Researcher: The binder covers a mostly helical surface of the regulatory protein RecX from Leptotrichiaceae, with aromatic and aliphatic side chains in the middle and polar ones at the edges.

The target sequence is MIIQKIKSNKLYLENDEVIDINPDIIHEFKLKSNMDISGIYTDIIKASIKNKAFYYIYLKSRTRYELLSKLKLKYFDKKELIEEVLDYLEENLYINDVDYAISYILSHKNSKTKNTMKLLQKGIKKQDIDEAYEDIPNDMEKEQLSEEVRKLKEKNYEDAKIILTLTRKGYRYNDIKENLKK

The starting design, a 70-residue minibinder, is MSDDEQAREDFREFMREQERLEKLAEEAKRNGNKYLYRKYLRVALIRGYLFFSGFHSISELIEFARRFLQ

Computed backbone of the complex, before any changes:
């Protein structure tokens, strides 16, 4: 397995494989044209996956599942190596699904039920979502609901439309009705 | 400014923000806010990787920190 050329942060192999790299990878492995990399190929791929993972995290915050999904599209048949990189990222705090969930909950004015459903869809385990809610003030949902009712009243929504709108955000009927009496 | 002078200025600017983020993280830890501690530390760690990987300018790293801490 021999390097054909190194150009534009890509490693071109004689078997037509192209590996995304960066200057740090070139320096760490002392990569150069005509070098046989058969003995270090796995290490180079893991370094490439790690570099790409940091690029994806740079673009936006992601759950472990979301990052796995994106990396699988770029690194075909490398799931085991991707999982090893993701374990490293989790162990070293670069990603954390509990912290993702906390950030999501704080920035989305939905009920606990709806936020939990959305976070499950993003691949976060129920236990991590539950752990995230342990860091959320108990009265935050009540305050959010009260604020949402106030905003809709300011828009001149009638009570029936307020109930429908907030039911779609996952709030309970009785809680909405209590806030409408205020 | 020479290329060497610019590189030293870039490293000083990078380190200044790293030290600020680390101070914020330690402050959050002392206050018992584990979420905020990990948030500041994560930004600093990712910035460190991106800076030494050679792909990102100081301006891009400032923008990343802004988006993440928003």
């Amino acid at each position: 397995m021999i390097i054909q050329k190194i150009k534009s942060n890509k490693l071109y192999l004689e078997n037509d494989e192209v590996i995304d790299i960066n200057p740090d990878i070139i320096h760490e492995f002392k990569l150069k044209s005509n070098m046989d990399i058969s003995g270090i190929y796995t290490d180079i791929i893991k370094a490439s996956i790690k570099n790409k993972a940091f690029y994806y995290i740079y673009l936006k915050s992601r759950t472990r599942y979301e990052l796995l999904s994106k990396l699988k599209l770029k690194y075909f048949d490398k799931k085991e190596l991707i999982e090893e990189v993701l374990d490293y990222l989790e162990e070293n705090l670069y990603i954390n699904d509990v912290d993702y969930a906390i950030s999501y909950i704080l920035s989305h004015k939905n009920s606990k039920t709806k936020n939990t459903m959305k976070l499950l869809q993003k691949g976060i385990k129920k236990q991590d979502i539950d752990e995230a809610y342990e860091d959320i003030p108990n009265d935050m949902e009540k305050e959010q609901l009260s604020e949402e009712v106030r905003k809709l009243k300011e828009k001149n929504y009638e009570d029936a439309k307020i109930i429908l709108t907030l039911t779609r955000k996952g709030y309970r009927y009785n809680d909405i009705k209590e806030n409408l009496k205020k | 400014m020479s290329d060497d002078e610019q590189a030293r200025e870039d490293f000083r600017e990078f380190m200044r923000e790293q030290e600020r983020l680390e101070k914020l993280a330690e402050e959050a830890k002392r206050n018992g806010n584990k979420y905020l501690y990990r948030k500041y530390l994560r930004v600093a760690l990712i910035r460190g990787y991106l800076f030494f990987s050679g792909f990102h300018s100081i301006s891009e790293l400032i923008e990343f920190a802004r988006r993440f801490l928003q």

How does it sit?

Modeller: Its second helix runs from target D99 past L93 and Y94 to F54 and I57. The following loop reaches target N22, and the third helix meets target Y58. All structures here, and all judgements of whether binding rises, falls or holds, are computed rather than measured. Each round alters the template, meaning the best design so far.

Researcher: We begin with R38->M and I46->V. Binder R38 packs against target L93 and D99, forming a salt bridge with the latter, while I46 rests on target F54 and I57. Do these replacements loosen the hold?

Modeller: Yes, the predicted hold is greatly reduced, and the binder has no reliable placement. Methionine cannot form a salt bridge and valine is smaller than isoleucine, so either could contribute.

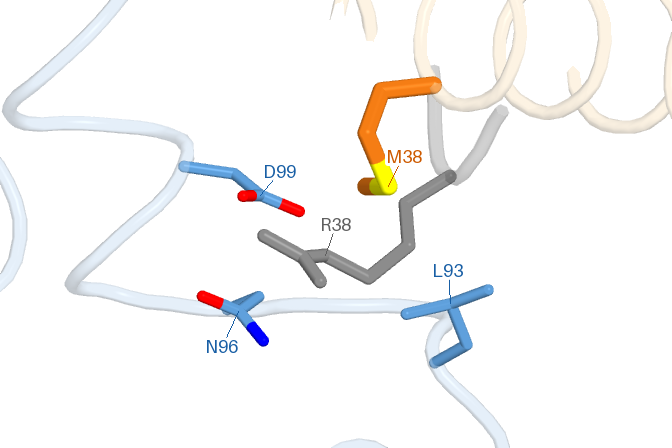
R38->M overlaid on the template's pose near L93, N96 and D99, with the old side chain gray, the new one orange and target residues blue. Throughout, dashed lines are the polar contacts of just the one model drawn; the text goes by what most predictions agree on, which may be fewer bonds.

Researcher: Binder L50 lies against target F54 and Y58, and E60 grazes Y58. Would a variant with L50->F and E60->R bind less well?

Modeller: Yes, far less well by prediction, with no dependable pose. The larger ring may crowd the target's aromatics, but the charge reversal could also matter.

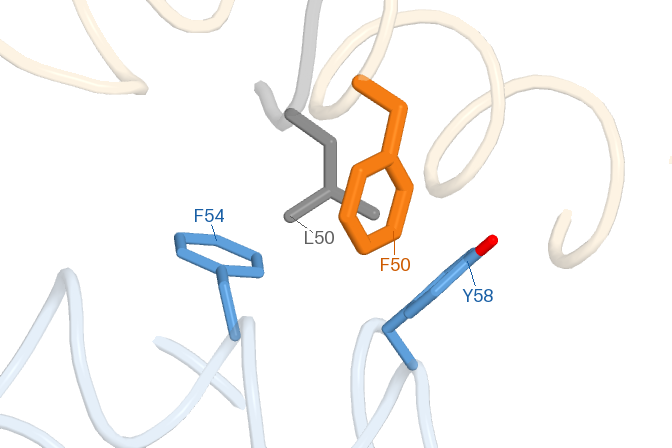
L50->F beside target F54 and Y58.

Researcher: Binder S53 brushes target N22 and P23, and F55 packs against both and N9. Would S53->G with F55->R hold more firmly?

Modeller: No, much less firmly in the model, which leaves the placement uncertain. Glycine may loosen the helix end, or arginine may fit the neighbouring loop poorly.

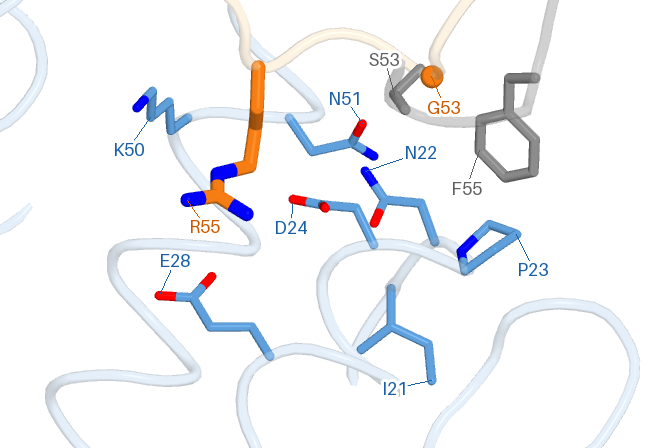
S53->G and F55->R overlaid on the template's pose near target N22, P23 and N51.

Researcher: Now I46->V alone, where the isoleucine contacts target F54 and I57. Is the target bound less tightly?

Modeller: Yes, less tightly, according to the prediction. Valine keeps both partners, and binder E60 settles against target Y58. With one carbon fewer, valine probably fills this hydrophobic patch less completely.

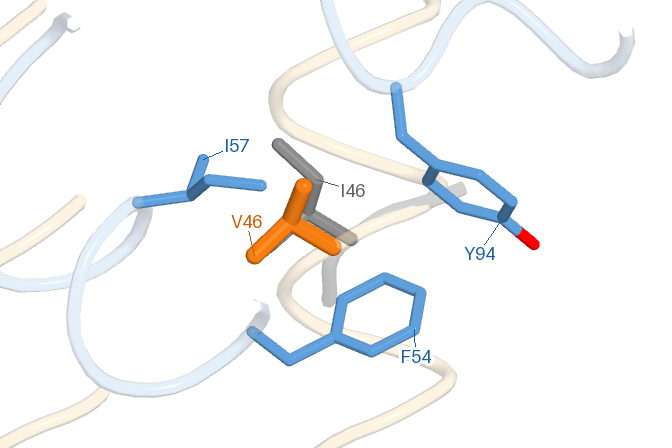
I46->V beside target F54, I57 and Y94.

Researcher: Binder E17, in the first helix, has no lasting contact with the target. Would E17->V be preferred over the template?

Modeller: Yes, it is predicted to bind better and becomes the template. Valine makes no steady contact either, so the interface does not explain the gain.

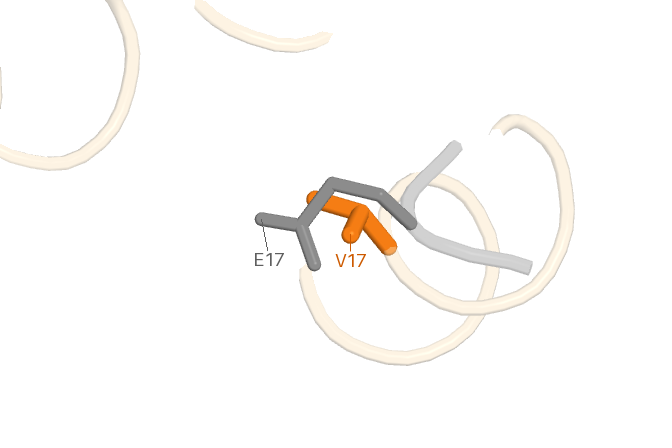
E17->V, with no target residue close enough to be drawn.

Researcher: Binder Y35 packs against target D99, I102 and S103, while E60 skims Y58. Do Y35->L and E60->I weaken the hold?

Modeller: Yes, the modelled hold falls sharply and no trustworthy pose emerges. Leucine lacks tyrosine's broad ring and hydroxyl, which may suit this partly polar patch, though the other replacement could share the blame.

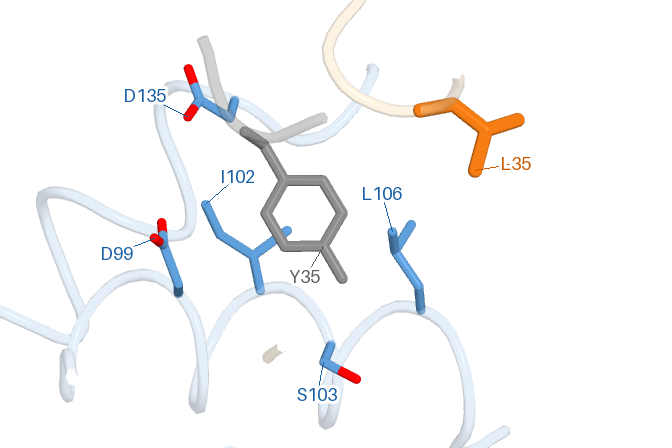
Y35->L overlaid on the template's pose near target D99, I102 and S103.

Researcher: Binder D3 makes no steady contact, and in this template F55 leans on target N22. Would D3->S with F55->Q bind less well?

Modeller: No, it is expected to bind better, and both replacements enter the template. Q55 keeps the N22 contact and adds a hydrogen bond to target N51, while S3 stays clear of the target. Binder L50 gains packing on target F54 and E60 on Y58, while I46 loses it on Y94. An amide plausibly suits these asparagines better than a phenyl ring, although its effect is not isolated.

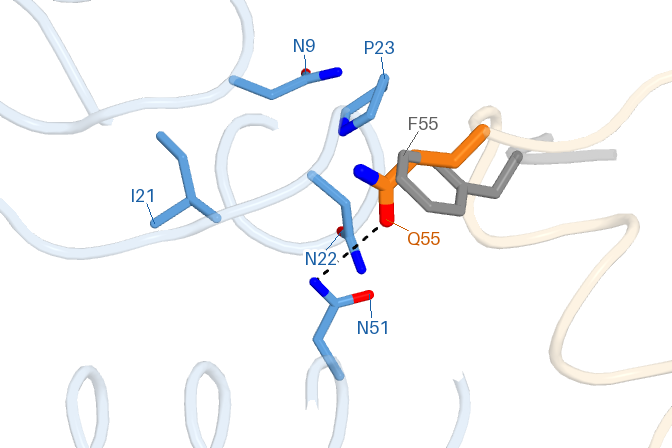
F55->Q near target I21, N22 and N51.

Researcher: Binder Y35 covers target D99, I102 and S103, and R67 hydrogen-bonds to the backbone of target Y58. Would Y35->W with R67->W give a firmer hold?

Modeller: No, a far weaker one is predicted. W35 keeps target D99 and I102 but trades S103 for L106. W67 has no steady contact, and binder E60 slips off target Y58. The lost backbone hydrogen bond is one likely cost.

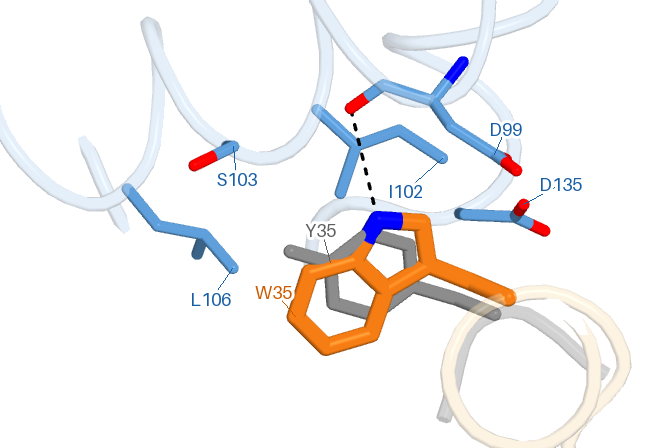
Y35->W near target D99, I102, S103 and L106.

Researcher: Binder S53 lightly meets target N22, P23 and D24, and R67 has that bond to the Y58 backbone. Is the target bound less tightly after S53->E and R67->Q?

Modeller: Yes, much less tightly as computed, without a convincing pose. Glutamate may be repelled by target D24, and glutamine may be too short to stand in for arginine.

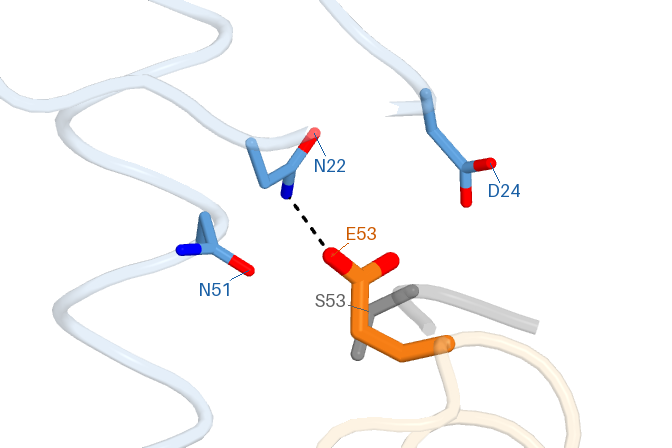
S53->E near target N22, D24 and N51.

Researcher: Binder R38 packs on target D99 and pairs with its charge, and I46 sits on target F54 and I57. Would R38->L with I46->V be preferred?

Modeller: No, the template is predicted to bind far better, and the variant's position is unresolved. Valine alone retained a pose in an earlier template, so removing the positive charge probably adds to the damage.

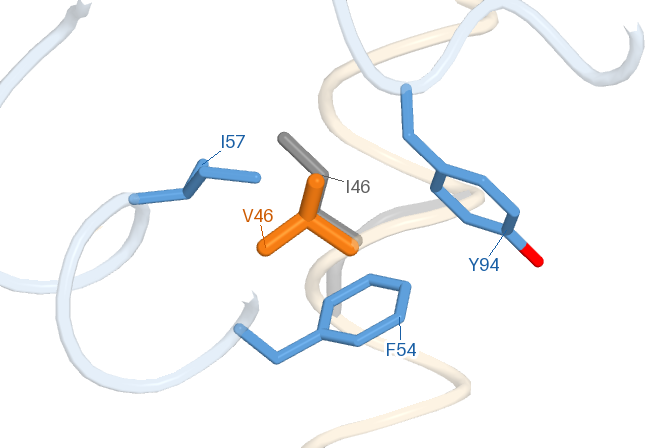
I46->V overlaid on the template's pose near target F54, I57 and Y94.

Researcher: Binder L41 just reaches target L93. R42 hydrogen-bonds to the L93 backbone, packs against target Y94 and D99, and forms a salt bridge with D99. Do L41->H and R42->S reduce the hold?

Modeller: Yes, severely in the prediction, with no secure placement. Serine has neither arginine's reach nor its charge, making it the likelier cause, though histidine may contribute.

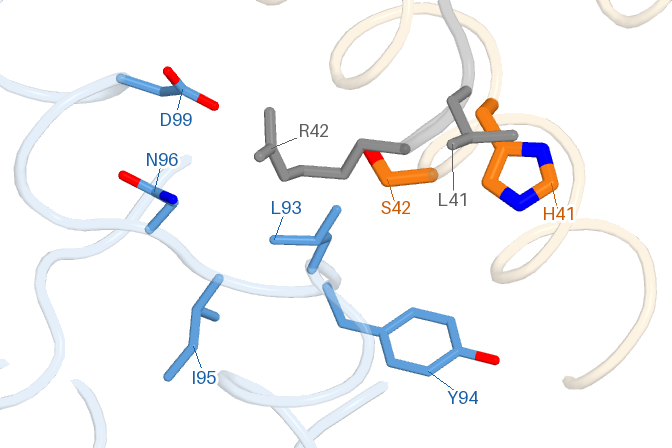
L41->H and R42->S near target L93, Y94 and D99.

Researcher: Binder H56, in the loop, rests against target Y58. Would the H56->I variant bind less well?

Modeller: Yes, the model has it binding less well, although isoleucine touches target Y55 as well as Y58. The contacts do not explain the drop; perhaps a flat, polar ring suits the spot better than a branched chain.

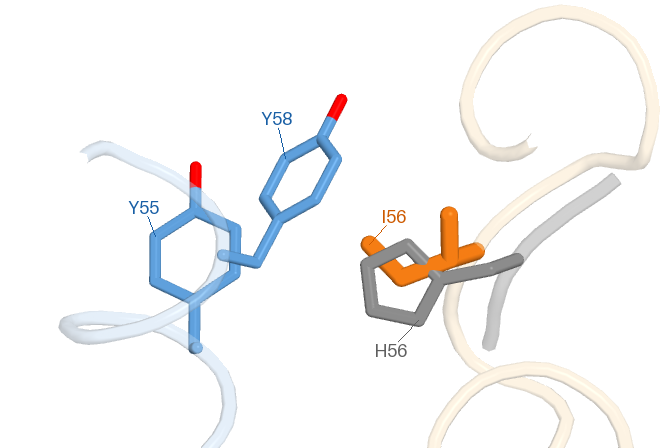
H56->I beside target Y55 and Y58.

Researcher: Binder R42 links target L93, Y94 and D99, and G54 makes faint contact with target P23. Would R42->Y with G54->T hold more firmly?

Modeller: No, the expected hold is far weaker and the pose is in doubt. Tyrosine, like serine, cannot supply the salt bridge, and threonine may strain a turn that glycine accommodates.

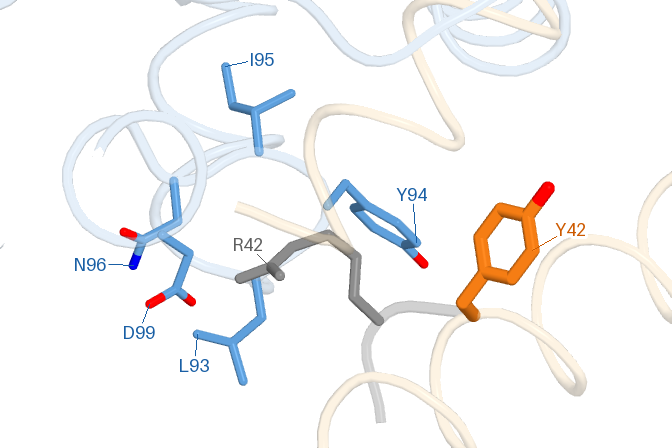
R42->Y overlaid on the template's pose near target L93, Y94 and D99.

Researcher: Binder L45 packs against target Y94, and R67 bonds to the backbone of target Y58. Will L45->N and R67->N leave the target less tightly bound?

Modeller: Yes, far less tightly by prediction. N45 still meets Y94, but N67 makes no lasting contact, and binder R42 loses its packing on target D99. Asparagine seems too polar for the first site and too short for the second, though the effects cannot be separated.

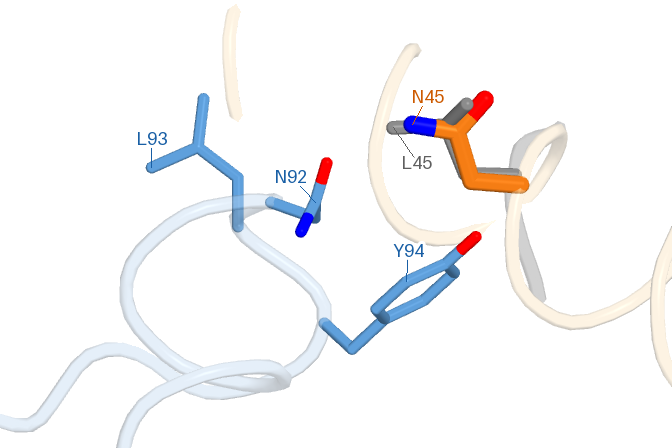
L45->N near target N92, L93 and Y94.

Researcher: Binder L45 lies on target Y94, and F52 only grazes target D24. Would L45->I with F52->W be preferred?

Modeller: No, the model strongly favors the template and cannot place the variant reliably. Both replacements stay hydrophobic, so shape may be the trouble: isoleucine branches closer to the backbone, and tryptophan is bulkier.

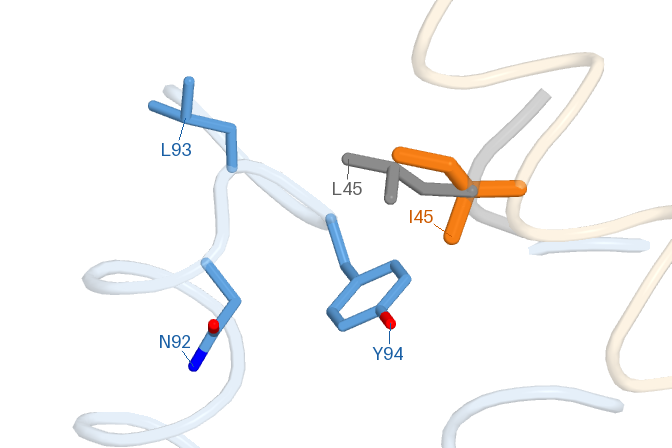
L45->I near target N92, L93 and Y94.

Researcher: Binder F52 and G54 brush target D24 and P23, respectively. Do F52->W and G54->P weaken the hold?

Modeller: Yes, the computed hold is much weaker, with no settled pose. Proline may distort the turn, but tryptophan also appears in the previous round and remains a suspect.

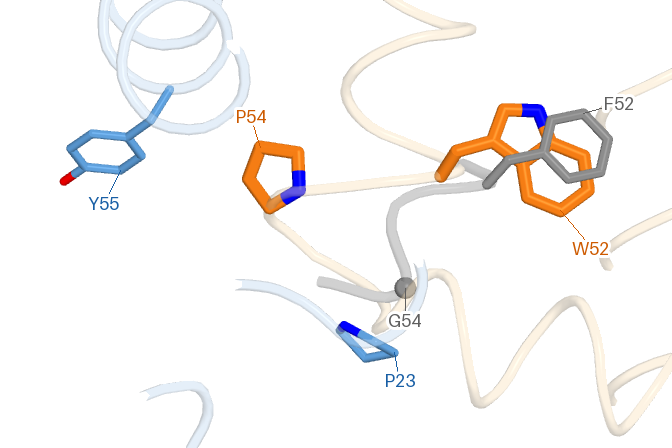
F52->W and G54->P overlaid on the template's pose near target P23 and Y55.

Researcher: Binder I62 has no steady target contact, and F64 packs against target Y58. Would I62->A with F64->Y bind less well?

Modeller: No, it is predicted to bind better, so both join the template. Y64 stays on Y58, A62 remains off the interface, and binder S53 gains a backbone-to-backbone hydrogen bond with target D24. A small shift in how the third helix and loop sit could explain this, but neither replacement can be credited alone.

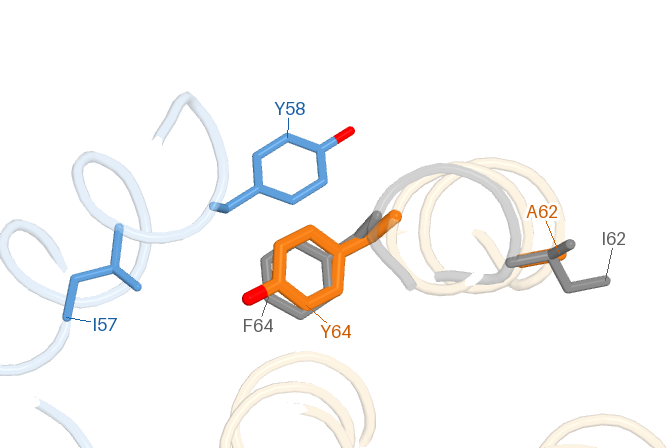
I62->A and F64->Y, with target I57 and Y58.

Researcher: Binder R38 packs against target L93 and D99 and forms its salt bridge with D99. Would R38->K hold more firmly?

Modeller: No, far less firmly in the prediction. Lysine keeps the salt bridge but loses the packing on both residues. Binder Y35 also stops packing on target D99, while gaining a hydrogen bond to S103. Charge alone seems insufficient, and arginine's broad, flat end probably matters too.

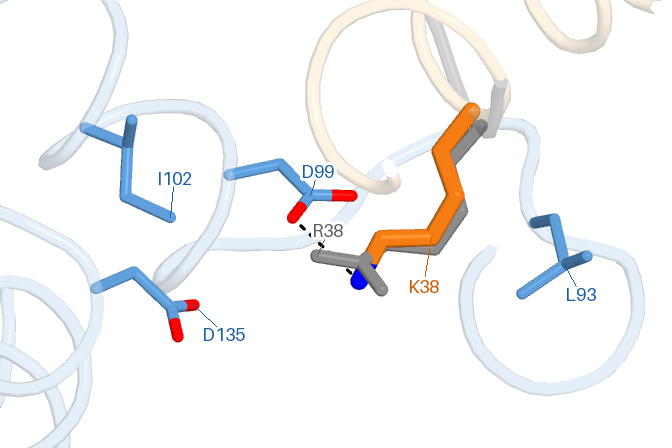
R38->K near target L93, D99 and I102.

Researcher: Which design is best overall?

Modeller: The one carrying D3->S, E17->V, F55->Q, I62->A and F64->Y. It is predicted to bind far better than the start, with a confidently modelled interface in which Q55 also hydrogen-bonds to the backbone of target I21.

Its sequence is MSSDEQAREDFREFMRVQERLEKLAEEAKRNGNKYLYRKYLRVALIRGYLFFSGQHSISELAEYARRFLQ

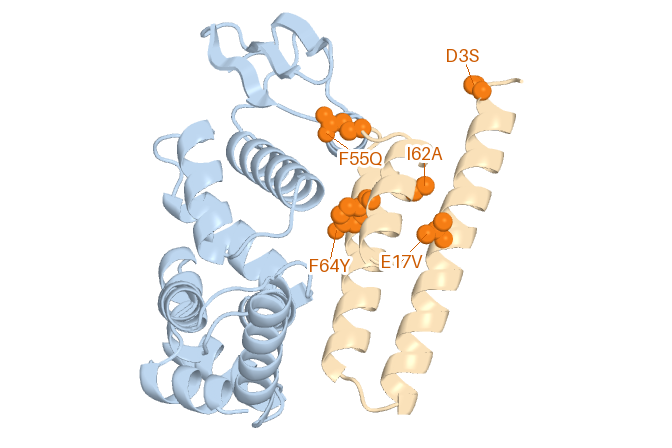
The final complex, with the target pale blue, the binder pale orange and side chains that differ from the start as orange spheres.

Researcher: What does this target want from a binder?

Modeller: The predictions favor arginines at binder positions 38 and 42, pairing with target D99 and packing around L93, with Y35 beside them on target I102 and S103. In the middle, they favor binder L45, I46 and L50 against the hydrophobic patch of target Y94, F54, I57 and Y58, with binder Y49 spanning target K50, N51 and F54. Target Y58 is best served by rings at binder 56 and 64 and an arginine at 67 reaching its backbone. The asparagine-rich edge appears to suit glutamine at binder 55.

The clearest things to avoid, each tested alone, are lysine at binder 38, valine at 46 and isoleucine at 56. Paired replacements also caution against removing the arginines at 42 and 67, or adding bulk at binder 52 to 54, around the start of the loop.